# Design review: a nanobody against KhpA

## The starting design

The target was the RNA-binding protein KhpA from a Deltaproteobacteria bacterium, possibly a single domain of it.

Target sequence: MQPGNRAIDLLGFIARGLVSRPEEISIEQVEDERGRLLRLKVAPSDLGMVIGREGATATAIRAVLTAATANEINARLDIVD

Starting nanobody: QVQLQESGGGLVQPGGSLRLSCAASGRLFSMHVHSWFRQAPGKEREFVAVASNLLKFLFYADSVQGRFTVSRDDAKNTVYLQMNSLKPEDTAVYYCAITNVDRDGDYKRYWGQGTQVTVSS

The two are predicted to dock like this:
Amino acid sequence: MQPGNRAIDLLGFIARGLVSRPEEISIEQVEDERGRLLRLKVAPSDLGMVIGREGATATAIRAVLTAATANEINARLDIVD
Amino acid sequence: QVQLQESGGGLVQPGGSLRLSCAASGRLFSMHVHSWFRQAPGKEREFVAVASNLLKFLFYADSVQGRFTVSRDDAKNTVYLQMNSLKPEDTAVYYCAITNVDRDGDYKRYWGQGTQVTVSS
């Protein structure tokens, strides 16, 4: 089992449960100077559902991603359309 | 300020079952997330399962999918890990964890002390 696959799989599973157009989901793992960043792209019409009121859903998603790793304090996630 | 207490570990034969409990005390916010990890001797701590009540979501490591089940008793702030069809490869110390978002918006990770599970013939 590859570690990078788990984070992408987990994020994909969460997003599919939230959006109305799951076929528009794409997930990119990128490396920047601060380390690993996950970038979730959804249909523009689904952006509000994934972010949630005052960002609450996005915060919950980041908490789940963080909770699934033994070593990270906070998961890094960008949500874009 | 969250304390976690695991229990339910022990010695079991291959094919057997155990149920682990993780009782939490202290302030849990609505966005808290429960997770289970395990660590076998000489290996890194590895992910087993994660559960979010807010997202109504459960996710398992491939190695335990279909054999392990997470459940909750919200009145007791307790999460369970039902482990069926146990294999020698499941031998490890099992840790529960909570990822909690405090009033300042910071994530805090809390770990239990662990409970030993040994699967041997």

All structures and binding outcomes here were computed rather than measured. Numbering is sequential along each chain, not by an antibody scheme.

The nanobody lay across a largely helical surface. Its CDR2 covered target Leu10, Phe13, Ile14, Ala60, Ile61 and Val64, while CDR1 and CDR3 met the stretch from Thr59 to Asn74. Framework residues Phe37, Phe47 and Trp111 rested around target Ala68 to Ala70. Each variant was made from, and compared with, the best design so far, called the parent.

## The helical face and CDR2

The first variant was Ser35→Leu + Phe57→Gly + Tyr107→Gln. Ser35 had hydrogen-bonded to the backbone of target Ala67, Phe57 had covered Leu10, Phe13, Ile14 and Val64, and Tyr107 had bonded to the Thr59 backbone. Binding was predicted to worsen sharply. No reliable pose emerged, and no single swap could be blamed.

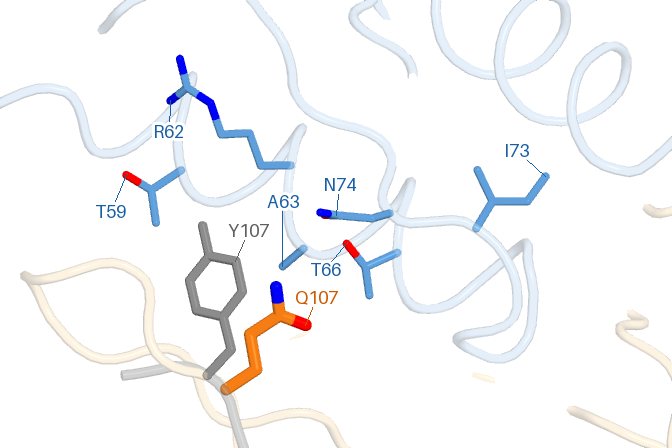
Tyr107→Gln near target Thr59, Arg62, Ala63 and Asn74, with the old side chain gray, the new one orange and target residues blue. Here and below, any dashes link polar atoms that lie close in one sampled model; a bond that most other predictions lack is treated as absent in the text.

Phe59→Trp enlarged a CDR2 ring lying against target Leu10 and Phe13. The variant was predicted to outperform the parent, and replaced it. Tryptophan kept those contacts and reached Arg6 and Asp9, probably because its broader ring covered more of the helix.

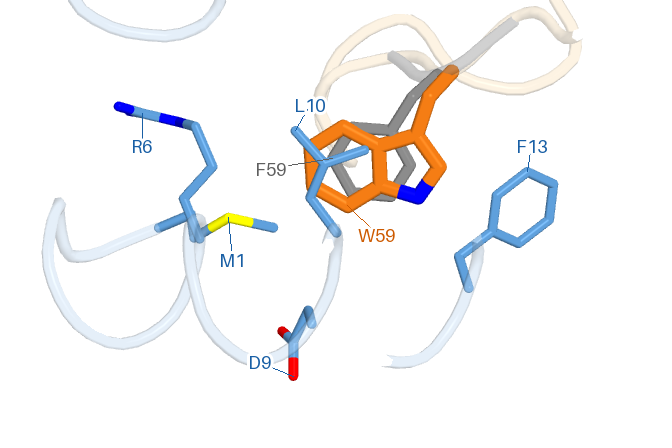
Phe59→Trp beside target Arg6, Asp9, Leu10 and Phe13.

Met31→Val + Leu55→Trp + Thr99→Tyr changed residues touching target Thr59, Ala60 and Ile61, and Ala67, respectively. The modelled complex was far less stable. Trp55 reached additional target residues, but Val31 had no steady partner and Ser35 lost its hydrogen bond. The bulkier rings may have shifted the binder.

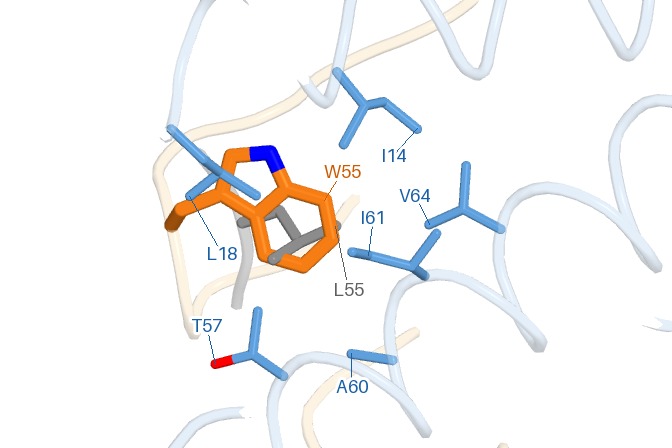
Leu55→Trp among target Ile14, Leu18, Thr57, Ala60 and Ile61.

Trp59→Leu replaced the ring spanning target Arg6, Asp9, Leu10 and Phe13. Predicted binding worsened greatly. Leucine retained only Leu10, and binder Phe47 lost target Arg6, suggesting that this site needed aromatic breadth as well as hydrophobicity.

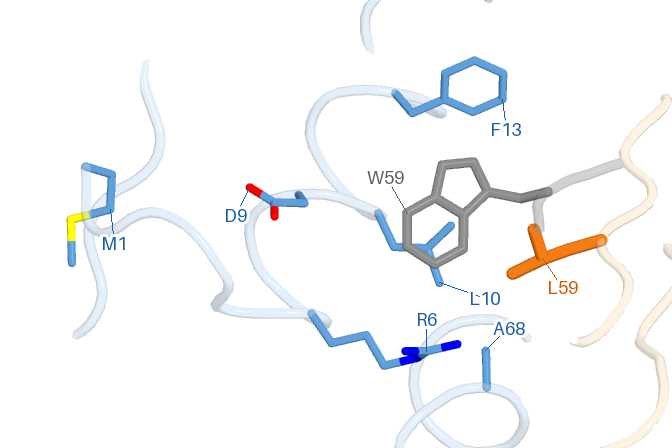
Trp59→Leu near target Arg6, Asp9, Leu10 and Phe13.

## Around target Ala67 and the neighboring helices

Ser35→Val removed the CDR1 hydroxyl bonded to the backbone of target Ala67. The variant performed far worse than the parent in the prediction. Valine still touched Ala67 but could not form that bond, and binder Phe37 lost target Ala68 and Thr69. The small polar side chain probably helped seat this region.

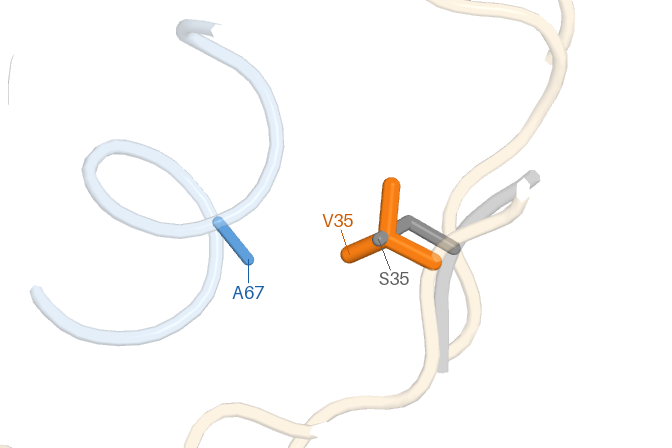
Ser35→Val beside target Ala67.

Ser52→Pro + Leu55→Gly + Trp59→Gln altered CDR2, where Ser52 had grazed target Val64, Leu55 had met Ala60 and Ile61, and Trp59 had covered the first helix. The complex was predicted to be much less stable, with no dependable pose. Lost hydrophobic surface or an altered loop shape could have been responsible.

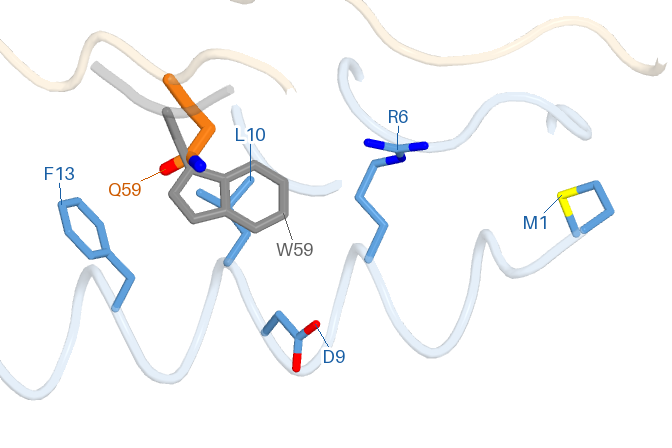
Trp59→Gln near target Arg6, Asp9, Leu10 and Phe13.

Ser35→Gly + Val50→Ile + Gly105→Ser changed the partners of target Ala67 and Val64, plus a glycine that brushed Thr59. Computed binding worsened markedly. Ile50 added target Ala67 and Ala68, but Gly35 made no stable contact. The missing hydroxyl was a plausible cause, though not isolated here.

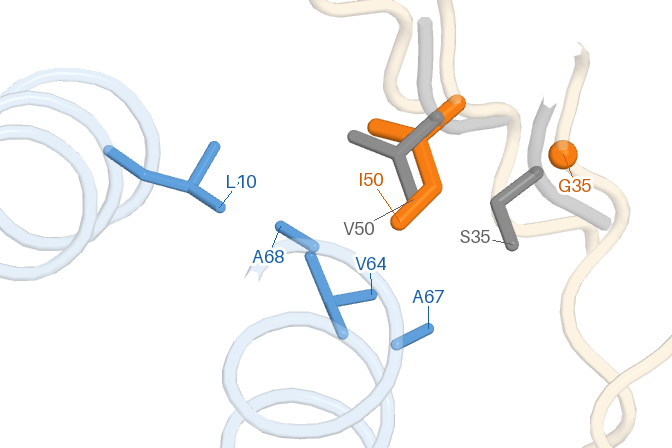
Val50→Ile and Ser35→Gly near target Leu10, Val64, Ala67 and Ala68.

## The rim at target Ala60

Leu54→Asn made a CDR2 contact with target Ala60 polar. The variant was predicted to perform on par with the parent, which stayed. Asparagine only skimmed Ala60, so leucine had probably contributed little, or new contacts from binder Met31 and Leu55 compensated.

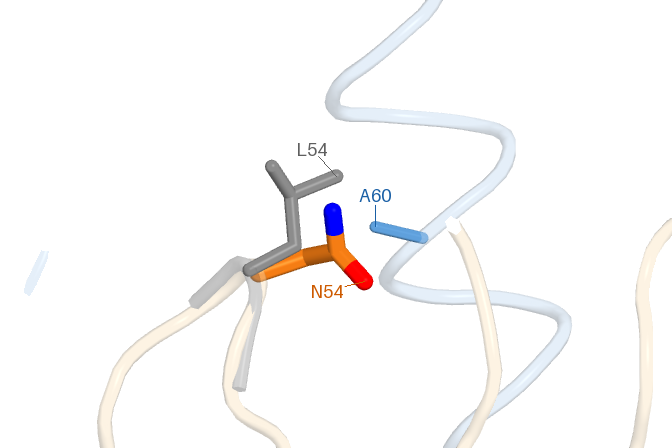
Leu54→Asn beside target Ala60.

Leu54→Phe put a ring in place of the same leucine on target Ala60. The modelled complex was more stable, and this became the parent. Phenylalanine covered both Ala56 and Ala60, and binder Met31 also reached Ala60. These small alanines probably left room for a flat ring against the helix.

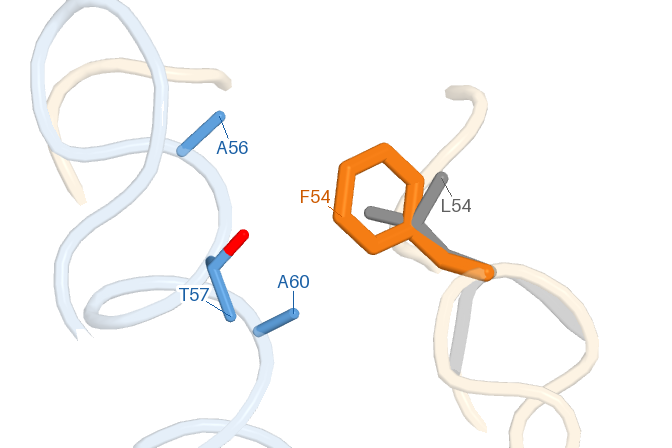
Leu54→Phe near target Ala56, Thr57 and Ala60.

## CDR3 and the helix end

Tyr107→Leu replaced a residue that, in this parent, touched target Thr66 and hydrogen-bonded to Asn74. Binding was predicted to hold, and the parent stayed. Leucine lay against Ala63, Thr66 and Asn74, its packing perhaps offsetting the lost bond.

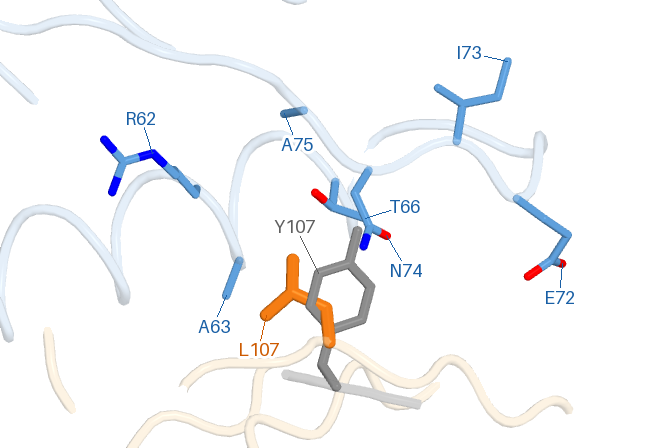
Tyr107→Leu near target Ala63, Thr66 and Asn74.

Arg109→Met removed hydrogen bonds to the target backbone at Thr66, Thr69 and Asn71. Modelled performance matched the parent's, and the swap was not kept. Methionine rested on Ala67 and Ala70, while binder Arg45 formed a salt bridge with target Glu72, possibly compensating.

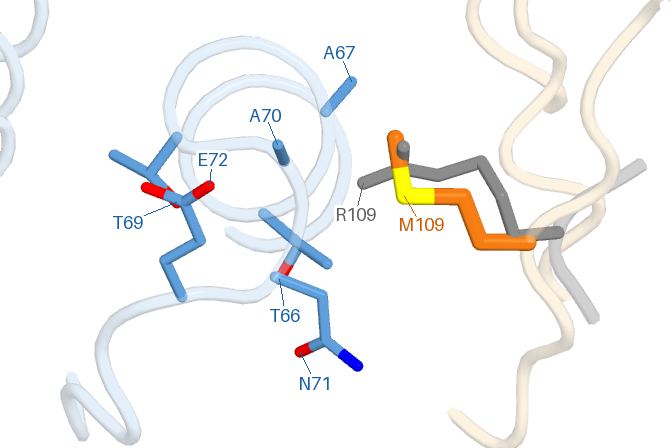
Arg109→Met near target Thr66, Ala67, Thr69, Ala70 and Asn71.

Thr99→Val + Tyr107→Glu + Arg109→Leu changed a threonine that grazed target Ala63 and Ala67, along with those two hydrogen-bonding residues. The complex was predicted to be about equally stable, leaving the parent in place. Val99 packed against target Ala63, Thr66 and Ala67, Glu107 bonded to Thr66 and the Ala63 backbone, and Leu109 met Ala70. Gains and losses may have cancelled.

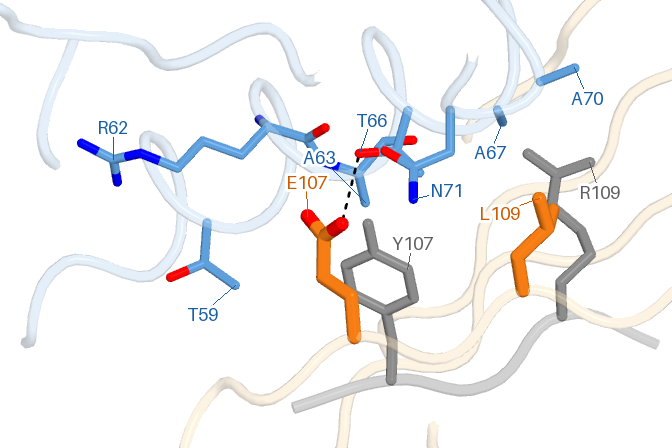
Tyr107→Glu and Arg109→Leu near target Ala63, Thr66 and Ala70.

Arg109→Lys kept the positive charge facing the backbone of target Thr66, Thr69 and Asn71. Predicted binding held, so arginine remained. Lysine bonded to the backbone at Thr66, Thr69 and Glu72, apparently filling much the same role.

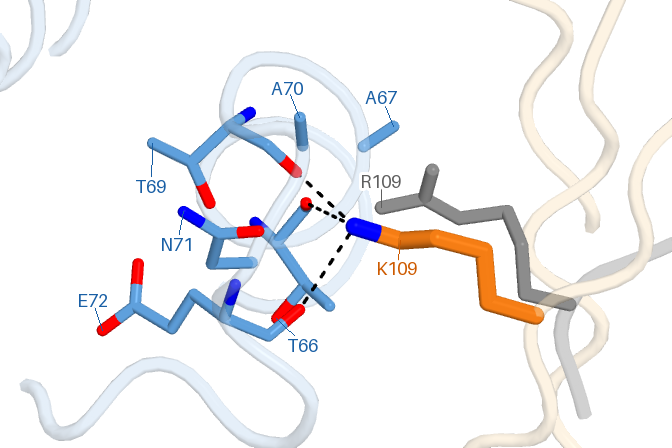
Arg109→Lys near target Thr66, Thr69, Asn71 and Glu72.

## The hydrophobic patch and its flanks

Phe57→Ile + Thr99→Val + Tyr107→Gln changed the ring on target Leu10, Phe13, Ile14 and Val64, the light contact with Ala63 and Ala67, and the partner of Thr66 and Asn74. The variant was predicted to perform better and became the parent. Ile57 kept all but Leu10, which binder Val50 picked up. Val99 packed against target Ala63, Thr66 and Ala67, and Gln107 hydrogen-bonded to Thr66. The fit may have been closer, but no swap could be credited alone.

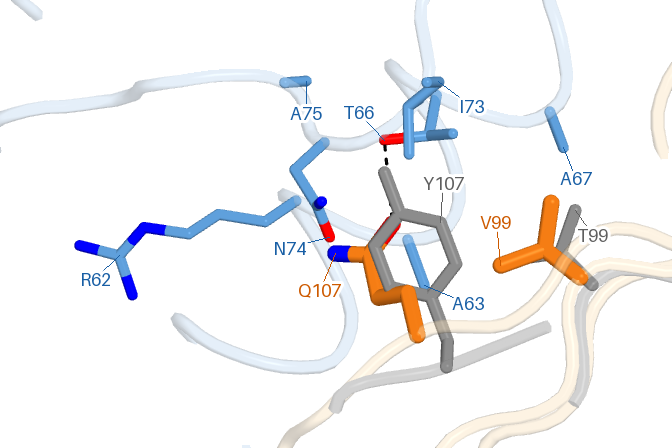
Tyr107→Gln and Thr99→Val near target Ala63, Thr66 and Ala67.

Met31→Ile + Leu58→Ser + Arg109→Leu altered packing on target Ala56, Thr59 and Ala60, a faint contact with Phe13, and backbone bonds at Thr66, Thr69 and Glu72. Computed stability was about the same, and the parent stayed. Ile31 had no consistent contact and Leu109 met target Ala70. The returning salt bridge from binder Arg45 to target Glu72 may have offset the losses.

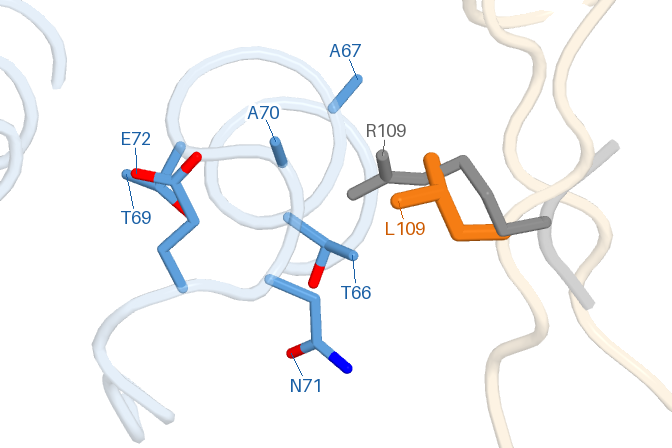
Arg109→Leu near target Thr66, Thr69, Ala70 and Glu72.

Val33→Leu + Ile57→Asn + Gln107→Leu changed the residue on target Ala63, Val64 and Ala67, the one on Phe13, Ile14 and Val64, and the one bonded to Thr66. Binding was predicted to worsen severely. Leu33 kept its partners and Leu107 touched target Arg62 and Ala63, but Asn57 lost steady contact. An amide may have suited the hydrophobic patch poorly, though crowding by Leu33 was also possible.

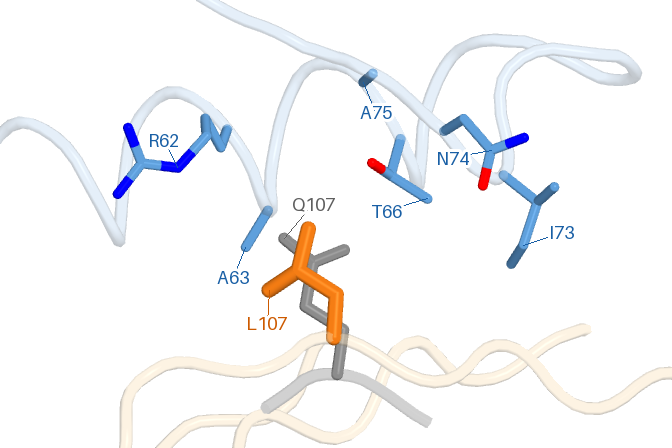
Gln107→Leu near target Arg62, Ala63 and Thr66.

Ile57→Thr shrank the side chain on target Phe13, Ile14 and Val64. The variant was predicted to perform on par with the parent, and isoleucine was retained. Threonine touched only Phe13, so the contacts did not explain the tolerance.

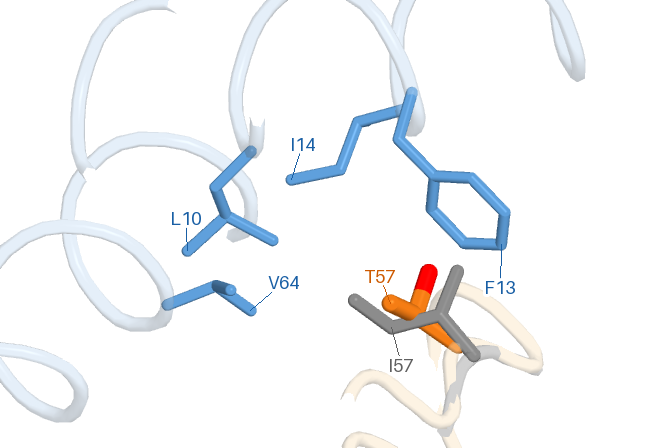
Ile57→Thr near target Leu10, Phe13, Ile14 and Val64.

## The best design and what the target wants

The best design carried Leu54→Phe + Phe57→Ile + Phe59→Trp + Thr99→Val + Tyr107→Gln. It was predicted to bind far better than the start, with a confidently modelled interface.

Final nanobody: QVQLQESGGGLVQPGGSLRLSCAASGRLFSMHVHSWFRQAPGKEREFVAVASNFLKILWYADSVQGRFTVSRDDAKNTVYLQMNSLKPEDTAVYYCAIVNVDRDGDQKRYWGQGTQVTVSS

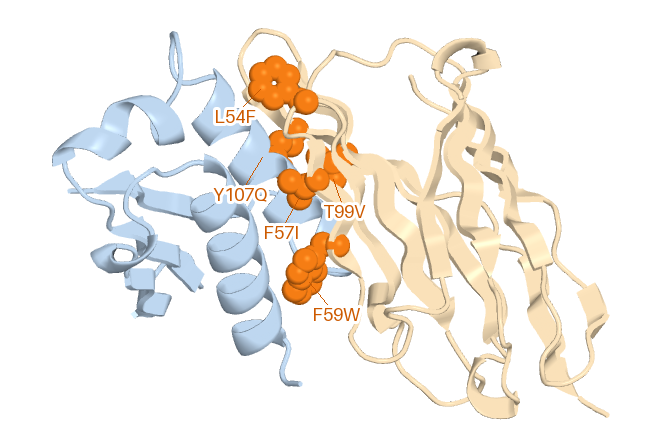
The final complex, with the target pale blue, the binder pale orange and side chains that differ from the start as orange spheres.

The predictions favored broad aromatics at two binder positions: Trp59 across target Arg6, Asp9, Leu10 and Phe13, and Phe54 over target Ala56 and Ala60. Between them, binder Val33, Val50, Leu55 and Ile57 supplied aliphatic packing around target Val64, although threonine also served at 57. Binder Ser35 provided a small hydrogen-bond donor to the target Ala67 backbone, and every variant that replaced it fared much worse.

In CDR3, Val99 and Gln107 were favored together with Ile57, while position 109 accepted either a positive charge or a nonpolar chain. The predictions argued most clearly against leucine at binder position 59 and valine at 35. Glycine at 55 or 57, asparagine at 57, and added bulk at 33, 55 or 99 also warranted caution, though these were seen only in combinations.